The target is a DUF1795 domain-containing protein from a Planctomycetaceae bacterium.

Target sequence: MSSPFDLQKQTPPLIISAAFIPVMAPLDAGQLTDSMLSTEKQRAKVLEEKTVIVGGRLATRLLVEKESGDKTVHHLRLFSPNGEKLFVFQINAQPETLESFMPEVEAIIESIKFE

Starting nanobody (VHH), numbered sequentially rather than by an antibody scheme: QVQLVESGGGLVQAGGSLRLSCAASGRTDSINAMGWFRQAQGKEREFVATIFWSSGSPYYTNSVKGRFTISRDDATNTVYLQMNSLKPEDTAIYYCAALVNGWWFLFFRPRGYDYWGQGTQVTVSS

This is the structural model for those sequences.
Amino acid sequence: MSSPFDLQKQTPPLIISAAFIPVMAPLDAGQLTDSMLSTEKQRAKVLEEKTVIVGGRLATRLLVEKESGDKTVHHLRLFSPNGEKLFVFQINAQPETLESFMPEVEAIIESIKFE
Amino acid sequence: QVQLVESGGGLVQAGGSLRLSCAASGRTDSINAMGWFRQAQGKEREFVATIFWSSGSPYYTNSVKGRFTISRDDATNTVYLQMNSLKPEDTAIYYCAALVNGWWFLFFRPRGYDYWGQGTQVTVSS
Repeated sequence: MSSPFDLQKQTPPLIISAAFIPVMAPLDAGQLTDSMLSTEKQRAKVLEEKTVIVGGRLATRLLVEKESGDKTVHHLRLFSPNGEKLFVFQINAQPETLESFMPEVEAIIESIKFE
Repeated sequence: QVQLVESGGGLVQAGGSLRLSCAASGRTDSINAMGWFRQAQGKEREFVATIFWSSGSPYYTNSVKGRFTISRDDATNTVYLQMNSLKPEDTAIYYCAALVNGWWFLFFRPRGYDYWGQGTQVTVSS
């Protein structure tokens, strides 16, 4: 922690959020996912969009690049239907921060388990 | 950067209808969703409905399903809440809100919304 390049000073914090969202009328889980995907892609460059397996379930993985003022931000998203709920995993970070922590992010994703 | 102005509240008998409006101005090109929340006397502000801006898809809390309809007018950046079959338990201050930030699991929570209107009172008498 005493290196001349303190990570807190050089690399902005990486915040990871994950939660279940209830699926409520009139949307089903797929329609809710599609609405969120459509919104994320609005005014964005899609860097990656693919179907992956998370906790033994299908998930949509989306990585987009957006401009926020004079800053470039990456949004990493996972959406996975889980019955009457939608699993959502979210990171907003500067590109270099996300790239720097990607191995840790992938390990967290691989550790996800659903009942 | 976004201003929201609600209108359309009032007093109505049970079974009646009201239409709320929320006009958005300012930097409206950054809006990802707009929604309605309500706060009854002595209760916390609760989610009612939202509309995703890009897709136009609505999302409702269960207690208003089939009775309320959220819609939008792109030309005027106005969101509407058509409230039919009103019940006394629908009595509340109704707030319009705009979501600009990208934390999607918060779109049904007040803290997920960046801009708020002043609120409009809806009173449903039995």

All structures and binding outcomes described here are computed predictions, and none comes from an experiment.

The first design puts tryptophan in place of Phe108 in the binder's CDR3 and scores about level with the starting sequence, which remains the reference. Both rings lie against target Ile21 and Pro22, so the larger indole finds no new partner. Binder Ser54 picks up contacts with target Gln42 and the Ser38 backbone, without evident benefit.

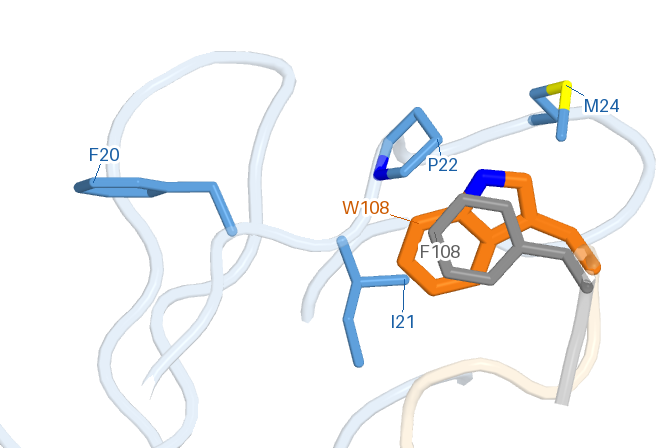
Tryptophan in place of Phe108, with the old side chain gray, the new one orange, and target Phe20, Ile21, Pro22 and Met24 blue. Throughout, dashed lines are the polar contacts of just the one model drawn; a bond that most other predictions lack is treated as absent in the text.

With threonine in place of Ser55 and valine in place of Pro58, both in CDR2, the design scores far below the reference and is dropped. Ser55 normally hydrogen-bonds to target Ser35, and Pro58 rests on target Pro26. The variant cannot be placed reliably on the target. Two β-branched side chains may crowd or reshape this loop, but their effects cannot be separated.

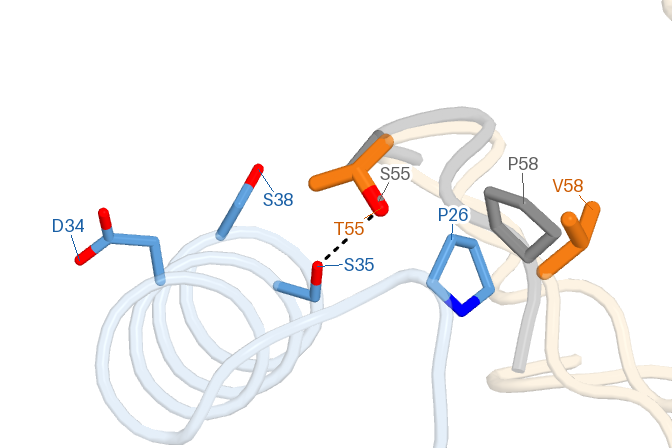
Threonine in place of Ser55 and valine in place of Pro58, with target Pro26, Asp34, Ser35 and Ser38.

Serine in place of Phe52, together with glycine in place of Ser54, is predicted to impair binding severely. In the reference, these CDR2 residues face a target helix, where Phe52 covers Leu32 and Ser35 and Ser54 hydrogen-bonds to Ser38. No dependable binding geometry emerges for the variant, plausibly because it gives up both a nonpolar surface and a well-placed hydroxyl. Neither substitution is kept.

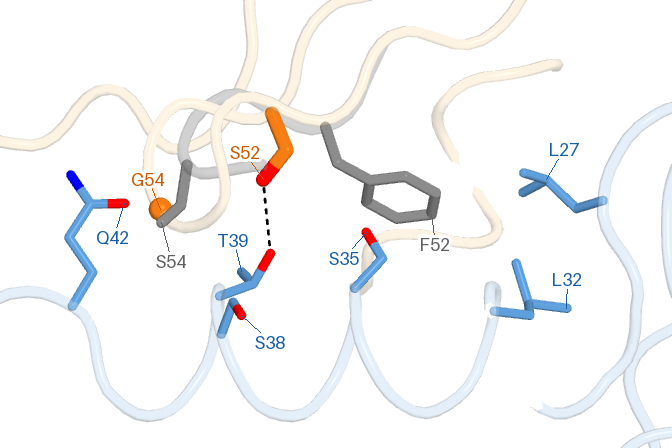
Serine in place of Phe52 and glycine in place of Ser54, with target Leu32, Ser35, Ser38 and their neighbours.

With proline in place of Phe105 in CDR3, the modelled interface improves, and this design becomes the reference. Phenylalanine contacts target Ser17, Ala19, Ile21 and Gln90 and makes a backbone hydrogen bond to Gln90. Proline keeps only Ala19, while binder Ser54 gains contact with target Gln42. The contacts do not readily explain the gain, although proline's restricted backbone may favor a loop shape suited to the target's strands.

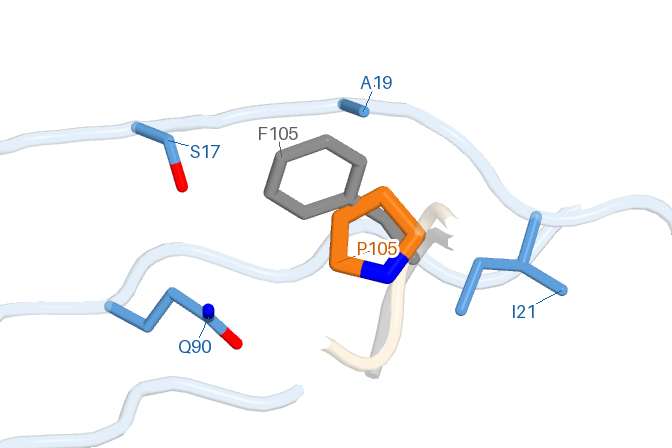
Proline in place of Phe105, with target Ser17, Ala19, Ile21 and Gln90.

A design with arginine in place of Phe108 is expected to be a much weaker binder and is set aside. The phenyl ring lies on target Ile21 and Pro22, whereas the arginine variant has no trustworthy placement. In this version of CDR3, a flexible, charged side chain appears to be a poor replacement for the ring.

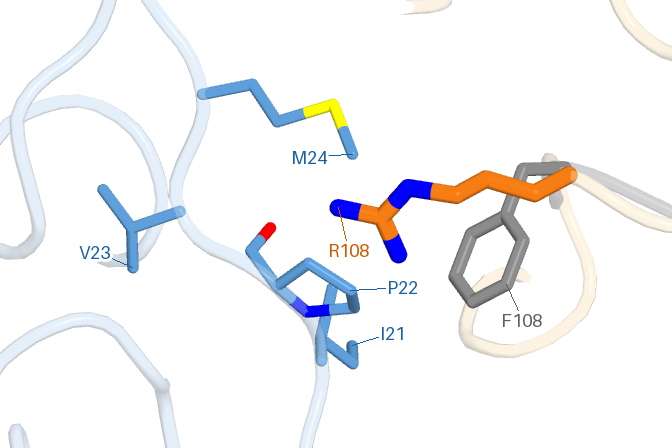
Arginine in place of Phe108, laid onto the earlier design's pose, with target Ile21, Pro22, Val23 and Met24.

Combining isoleucine in place of Asn32 in CDR1 with asparagine in place of Ser55 makes the modelled interface deteriorate sharply, so the reference stands. Isoleucine preserves the contact with target Thr39 but cannot supply the hydrogen bond that Asn32 makes to target Arg43. Asn55 still hydrogen-bonds to target Ser35, without serine's close fit against it. Either loss could matter, and a new bond from binder Ser54 to target Thr39 does not compensate.

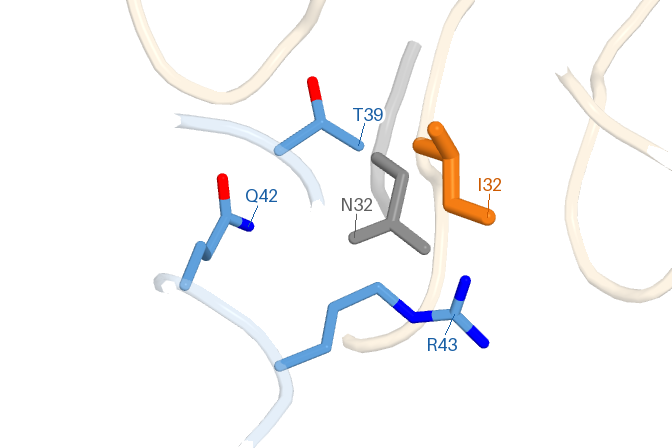
Isoleucine in place of Asn32, with target Thr39, Gln42 and Arg43.

The next design has isoleucine in place of Ser57 in CDR2 and leucine in place of Trp103 in CDR3, and is predicted to bind far more weakly. Ile57 touches target Leu27 and Ser35 but lacks the hydroxyl that bonded to Ser35. Trp103 only grazes target Ile15, Ser17 and Gln90, and leucine brushes the latter two. Binder Ser54 and Tyr60 also lose their packing against target Ser38 and Pro26, respectively. This suggests a disturbed CDR2, although neither substitution is tested alone, and both are discarded.

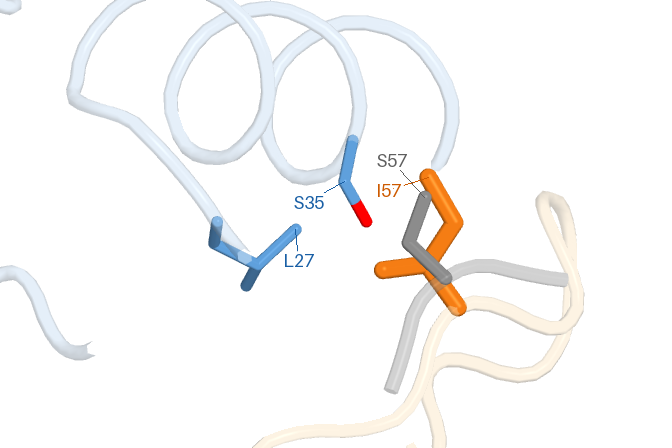
Isoleucine in place of Ser57, with target Leu27 and Ser35.

Glutamate in place of Leu99 and asparagine in place of Trp103, both in CDR3, are together predicted to improve binding and enter the reference. Position 99 has no persistent target contact in either form, and Asn103 only skims target Gln90. The larger changes lie elsewhere: binder Phe52 reaches target Met36, binder Tyr59 reaches target Leu27, and the backbone of binder Gly102 hydrogen-bonds to Gln90. Meanwhile, binder Ser54, Ser55 and Pro105 lose packing against target Ser38, Ser35 and Ala19, respectively. The benefit may come from a resettling of the loops and cannot be assigned to one substitution.

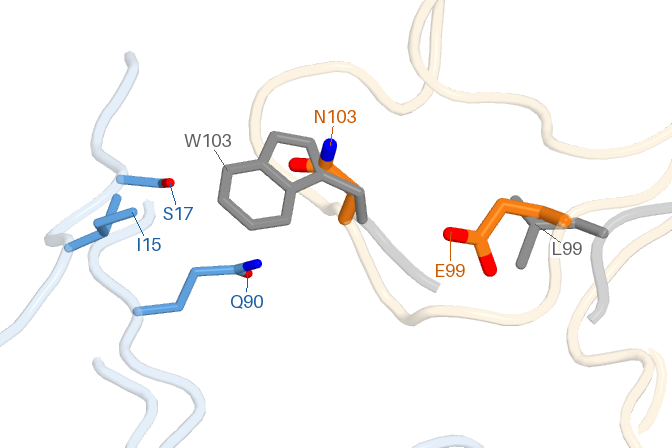
Glutamate in place of Leu99 and asparagine in place of Trp103, with target Ile15, Ser17 and Gln90.

Restoring tryptophan in place of Asn103 and phenylalanine in place of Pro105 gives a design that scores below the reference. Pro105 by now sits against target Ser17, Ala18, Val88 and Gln90; phenylalanine covers a similar patch, with Ala19 instead of Ala18, while tryptophan makes only glancing contact. CDR1 gains hydrogen bonds to target Gln42 and Arg43, but binder Phe52 and Tyr59 lose target Met36 and Leu27, respectively. The added aromatic bulk seems to offer little here, and Asn103 and Pro105 stay.

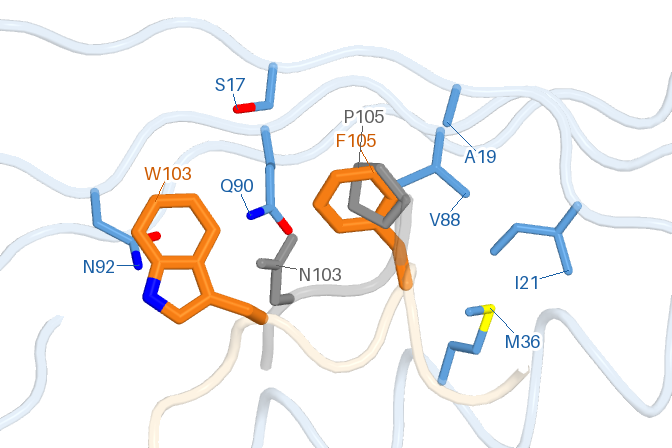
Tryptophan in place of Asn103 and phenylalanine in place of Pro105, with target residues including Ser17, Ala19, Val88, Gln90 and Asn92.

With leucine in place of Phe107 and arginine in place of Phe108, the nanobody is predicted to bind more tightly and becomes the new reference. Position 107 stays peripheral, lightly touching target Met36 and now Ile21. Arg108 retains target Pro22 but gives up Ile21, which binder Tyr59 takes up while leaving target Leu27. Binder Ser55 regains its fit against target Ser35. Since arginine alone fares badly in the earlier background, its effect appears to depend on context, perhaps on the smaller neighbour at 107 or on the intervening substitutions at 99 and 103.

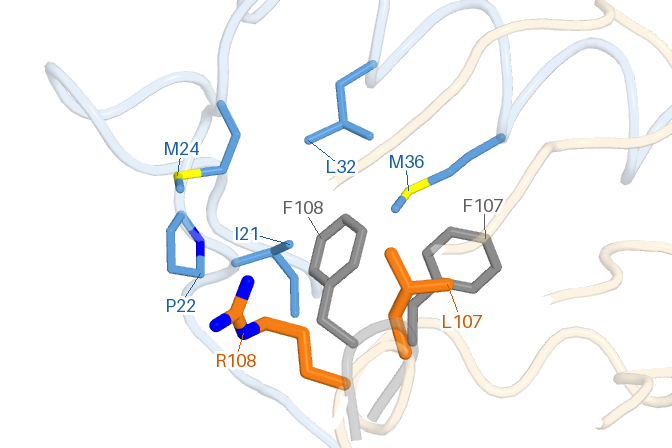
Leucine in place of Phe107 and arginine in place of Phe108, with target Ile21, Pro22, Met24, Leu32 and Met36.

Introducing glutamate in place of Phe52 and arginine in place of Pro105 is predicted to impair binding greatly, and the pair is rejected. The binder adopts a different pose, in which neither new residue holds a lasting contact. Position 52 leaves target Leu32, Ser35 and Met36, and position 105 leaves target Ser17, Ala18, Val88 and Gln90. Both patches are uncharged and probably offer little compensation for burying a charge.

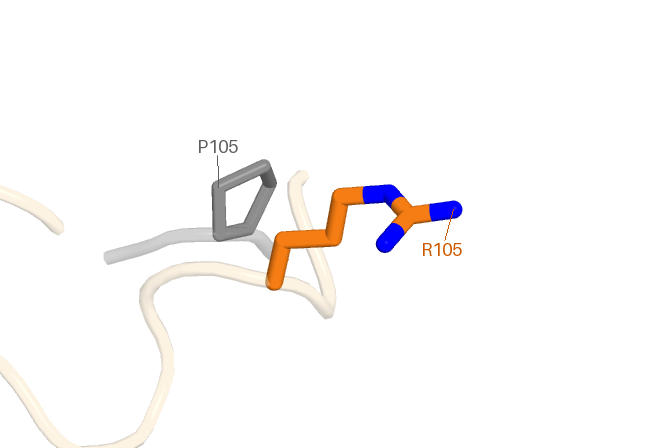
Arginine in place of Pro105, with the old binder laid onto the new pose and no target residue near enough to be drawn.

Phenylalanine in place of Ser54, paired with glutamine in place of Pro58, leaves predicted binding essentially unchanged, and the reference is retained. Phe54 forfeits the hydrogen bond to target Ser38 but spreads over target Thr39, Gln42 and Arg43. Gln58 exchanges proline's contact with target Pro26 for a faint one with Leu27. CDR1 gains hydrogen bonds to Arg43, while binder Trp104 loses packing against target Glu40, so gains and losses may roughly cancel.

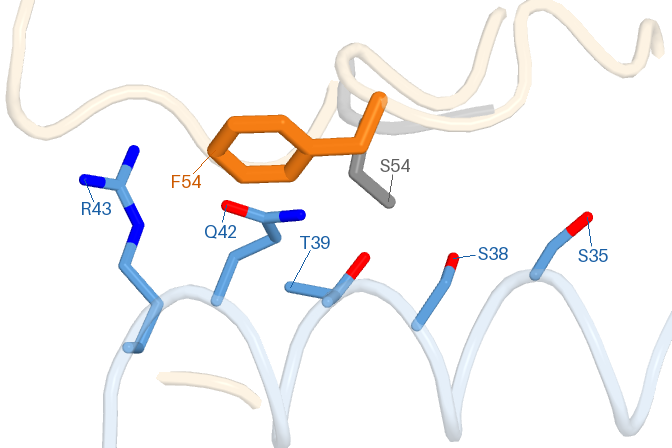
Phenylalanine in place of Ser54, with target Ser35, Ser38, Thr39, Gln42 and Arg43.

On its own, arginine in place of Ser54 scores far below the reference and is not carried forward. Serine bonds to target Ser38 and lies against Gln42, whereas the variant's position on the target is uncertain. Size alone is an unlikely cause, given that the preceding design accommodates phenylalanine. A positive charge near target Arg43 is one possible explanation.

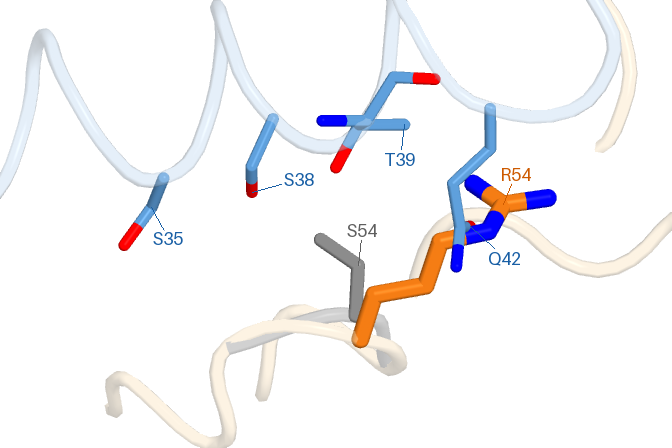
Arginine in place of Ser54, laid onto the earlier design's pose, with target Ser35, Ser38, Thr39 and Gln42.

When the binder carries lysine in place of Ser54 and serine in place of Tyr59, both in CDR2, the modelled interface deteriorates severely. Lysine keeps the hydrogen bond to target Ser38, though not the contact with Gln42. Ser59 loses everything tyrosine provides: contact with target Ile21, Pro22, Met24 and Leu32, and a hydrogen bond to the Pro22 backbone. Binder Phe52 and Ser55 also disengage from target Ser35, and new contacts with target Ile21 and Gln90 do not make up the difference. The missing tyrosine is a likely cause, but lysine may contribute, and neither substitution is kept.

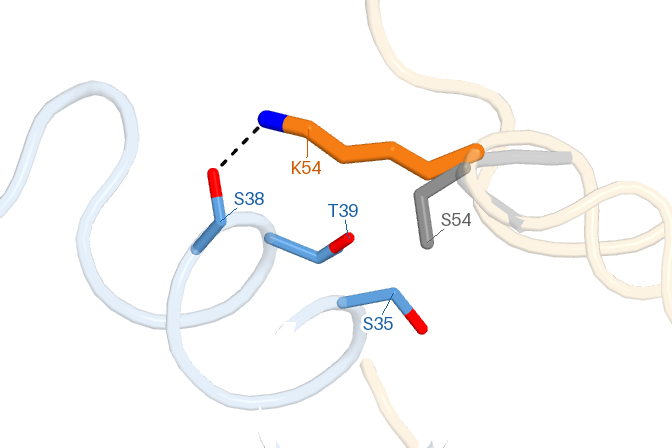
Lysine in place of Ser54, with the old binder laid onto the new pose, beside target Ser35, Ser38 and Thr39.

A design with glutamine in place of Tyr59 and arginine in place of Pro105 is predicted to bind much more weakly than the reference and is dropped. It has no reliable placement on the target. Glutamine can form hydrogen bonds but lacks the ring that covers target Ile21, Pro22, Met24 and Leu32, while arginine brings length and charge to proline's site beside target Ala18 and Val88. Either could be responsible, and neither is tested alone.

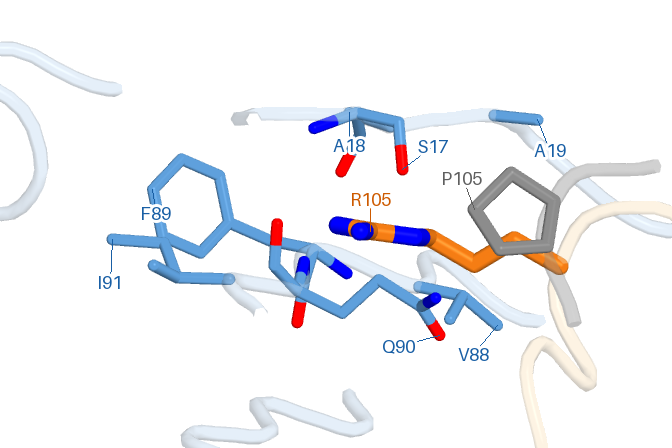
Arginine in place of Pro105, laid onto the earlier design's pose, with target residues including Ser17, Ala18, Ala19, Val88 and Gln90.

Tryptophan in place of Tyr59 and tyrosine in place of Leu107 yield what is expected to be a far weaker binder, leaving the reference unchanged. Trp59 still meets target Ile21 and Met24 but loses Leu32 and Pro22, including the backbone hydrogen bond. Tyr107 settles against Ile21, which leucine only brushes. The indole may be unable to reproduce tyrosine's geometry, or a ring at 107 may sit badly beside binder Arg108.

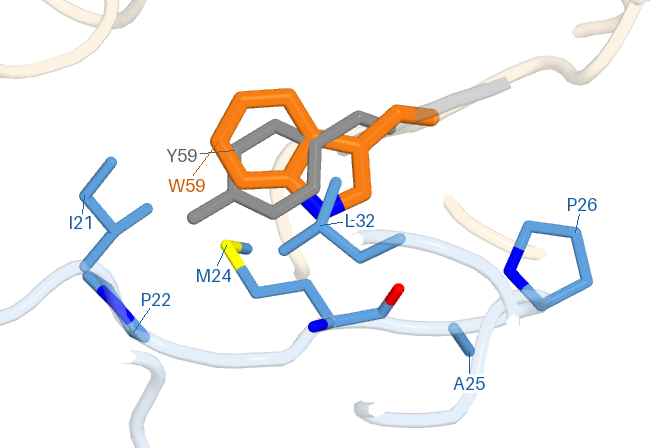
Tryptophan in place of Tyr59, with target Ile21, Pro22, Met24, Ala25, Pro26 and Leu32.

The best design overall scores far above the starting nanobody, and its interface is predicted with confidence. It differs from the start only in CDR3, where it carries Glu99, Asn103, Pro105, Leu107 and Arg108.

Final sequence: QVQLVESGGGLVQAGGSLRLSCAASGRTDSINAMGWFRQAQGKEREFVATIFWSSGSPYYTNSVKGRFTISRDDATNTVYLQMNSLKPEDTAIYYCAAEVNGNWPLLRRPRGYDYWGQGTQVTVSS

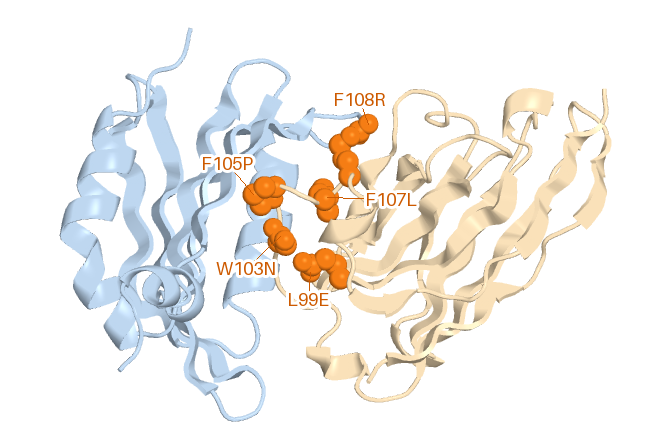
The final complex, with the target pale blue, the binder pale orange and the side chains that differ from the start as orange spheres.

The predictions favor a CDR2 with aromatic rings on the target's nonpolar surface: Phe52 on target Leu32 and Met36, and Tyr59 across target Ile21, Met24 and Leu32, with a hydrogen bond to the Pro22 backbone. Small hydroxyl side chains at binder positions 54, 55 and 57 suit target Ser35 and Ser38, and the polar Asn32 of CDR1 rests on target Thr39. In CDR3, Trp104, which is never varied, spans target Met36, Thr39, Glu40 and Phe79 and hydrogen-bonds to Glu40 and Gln90. Around it, less aromatic bulk is favored: proline at 105 against the target's strands, Asn103 together with Glu99, and Leu107 together with Arg108. The predictions disfavor replacing Tyr59, placing a charge at 52 or 105, and enlarging Ser55 or Ser57, although that evidence comes from paired substitutions. They also disfavor a positive charge at 54, and Arg108 without its accompanying CDR3 changes.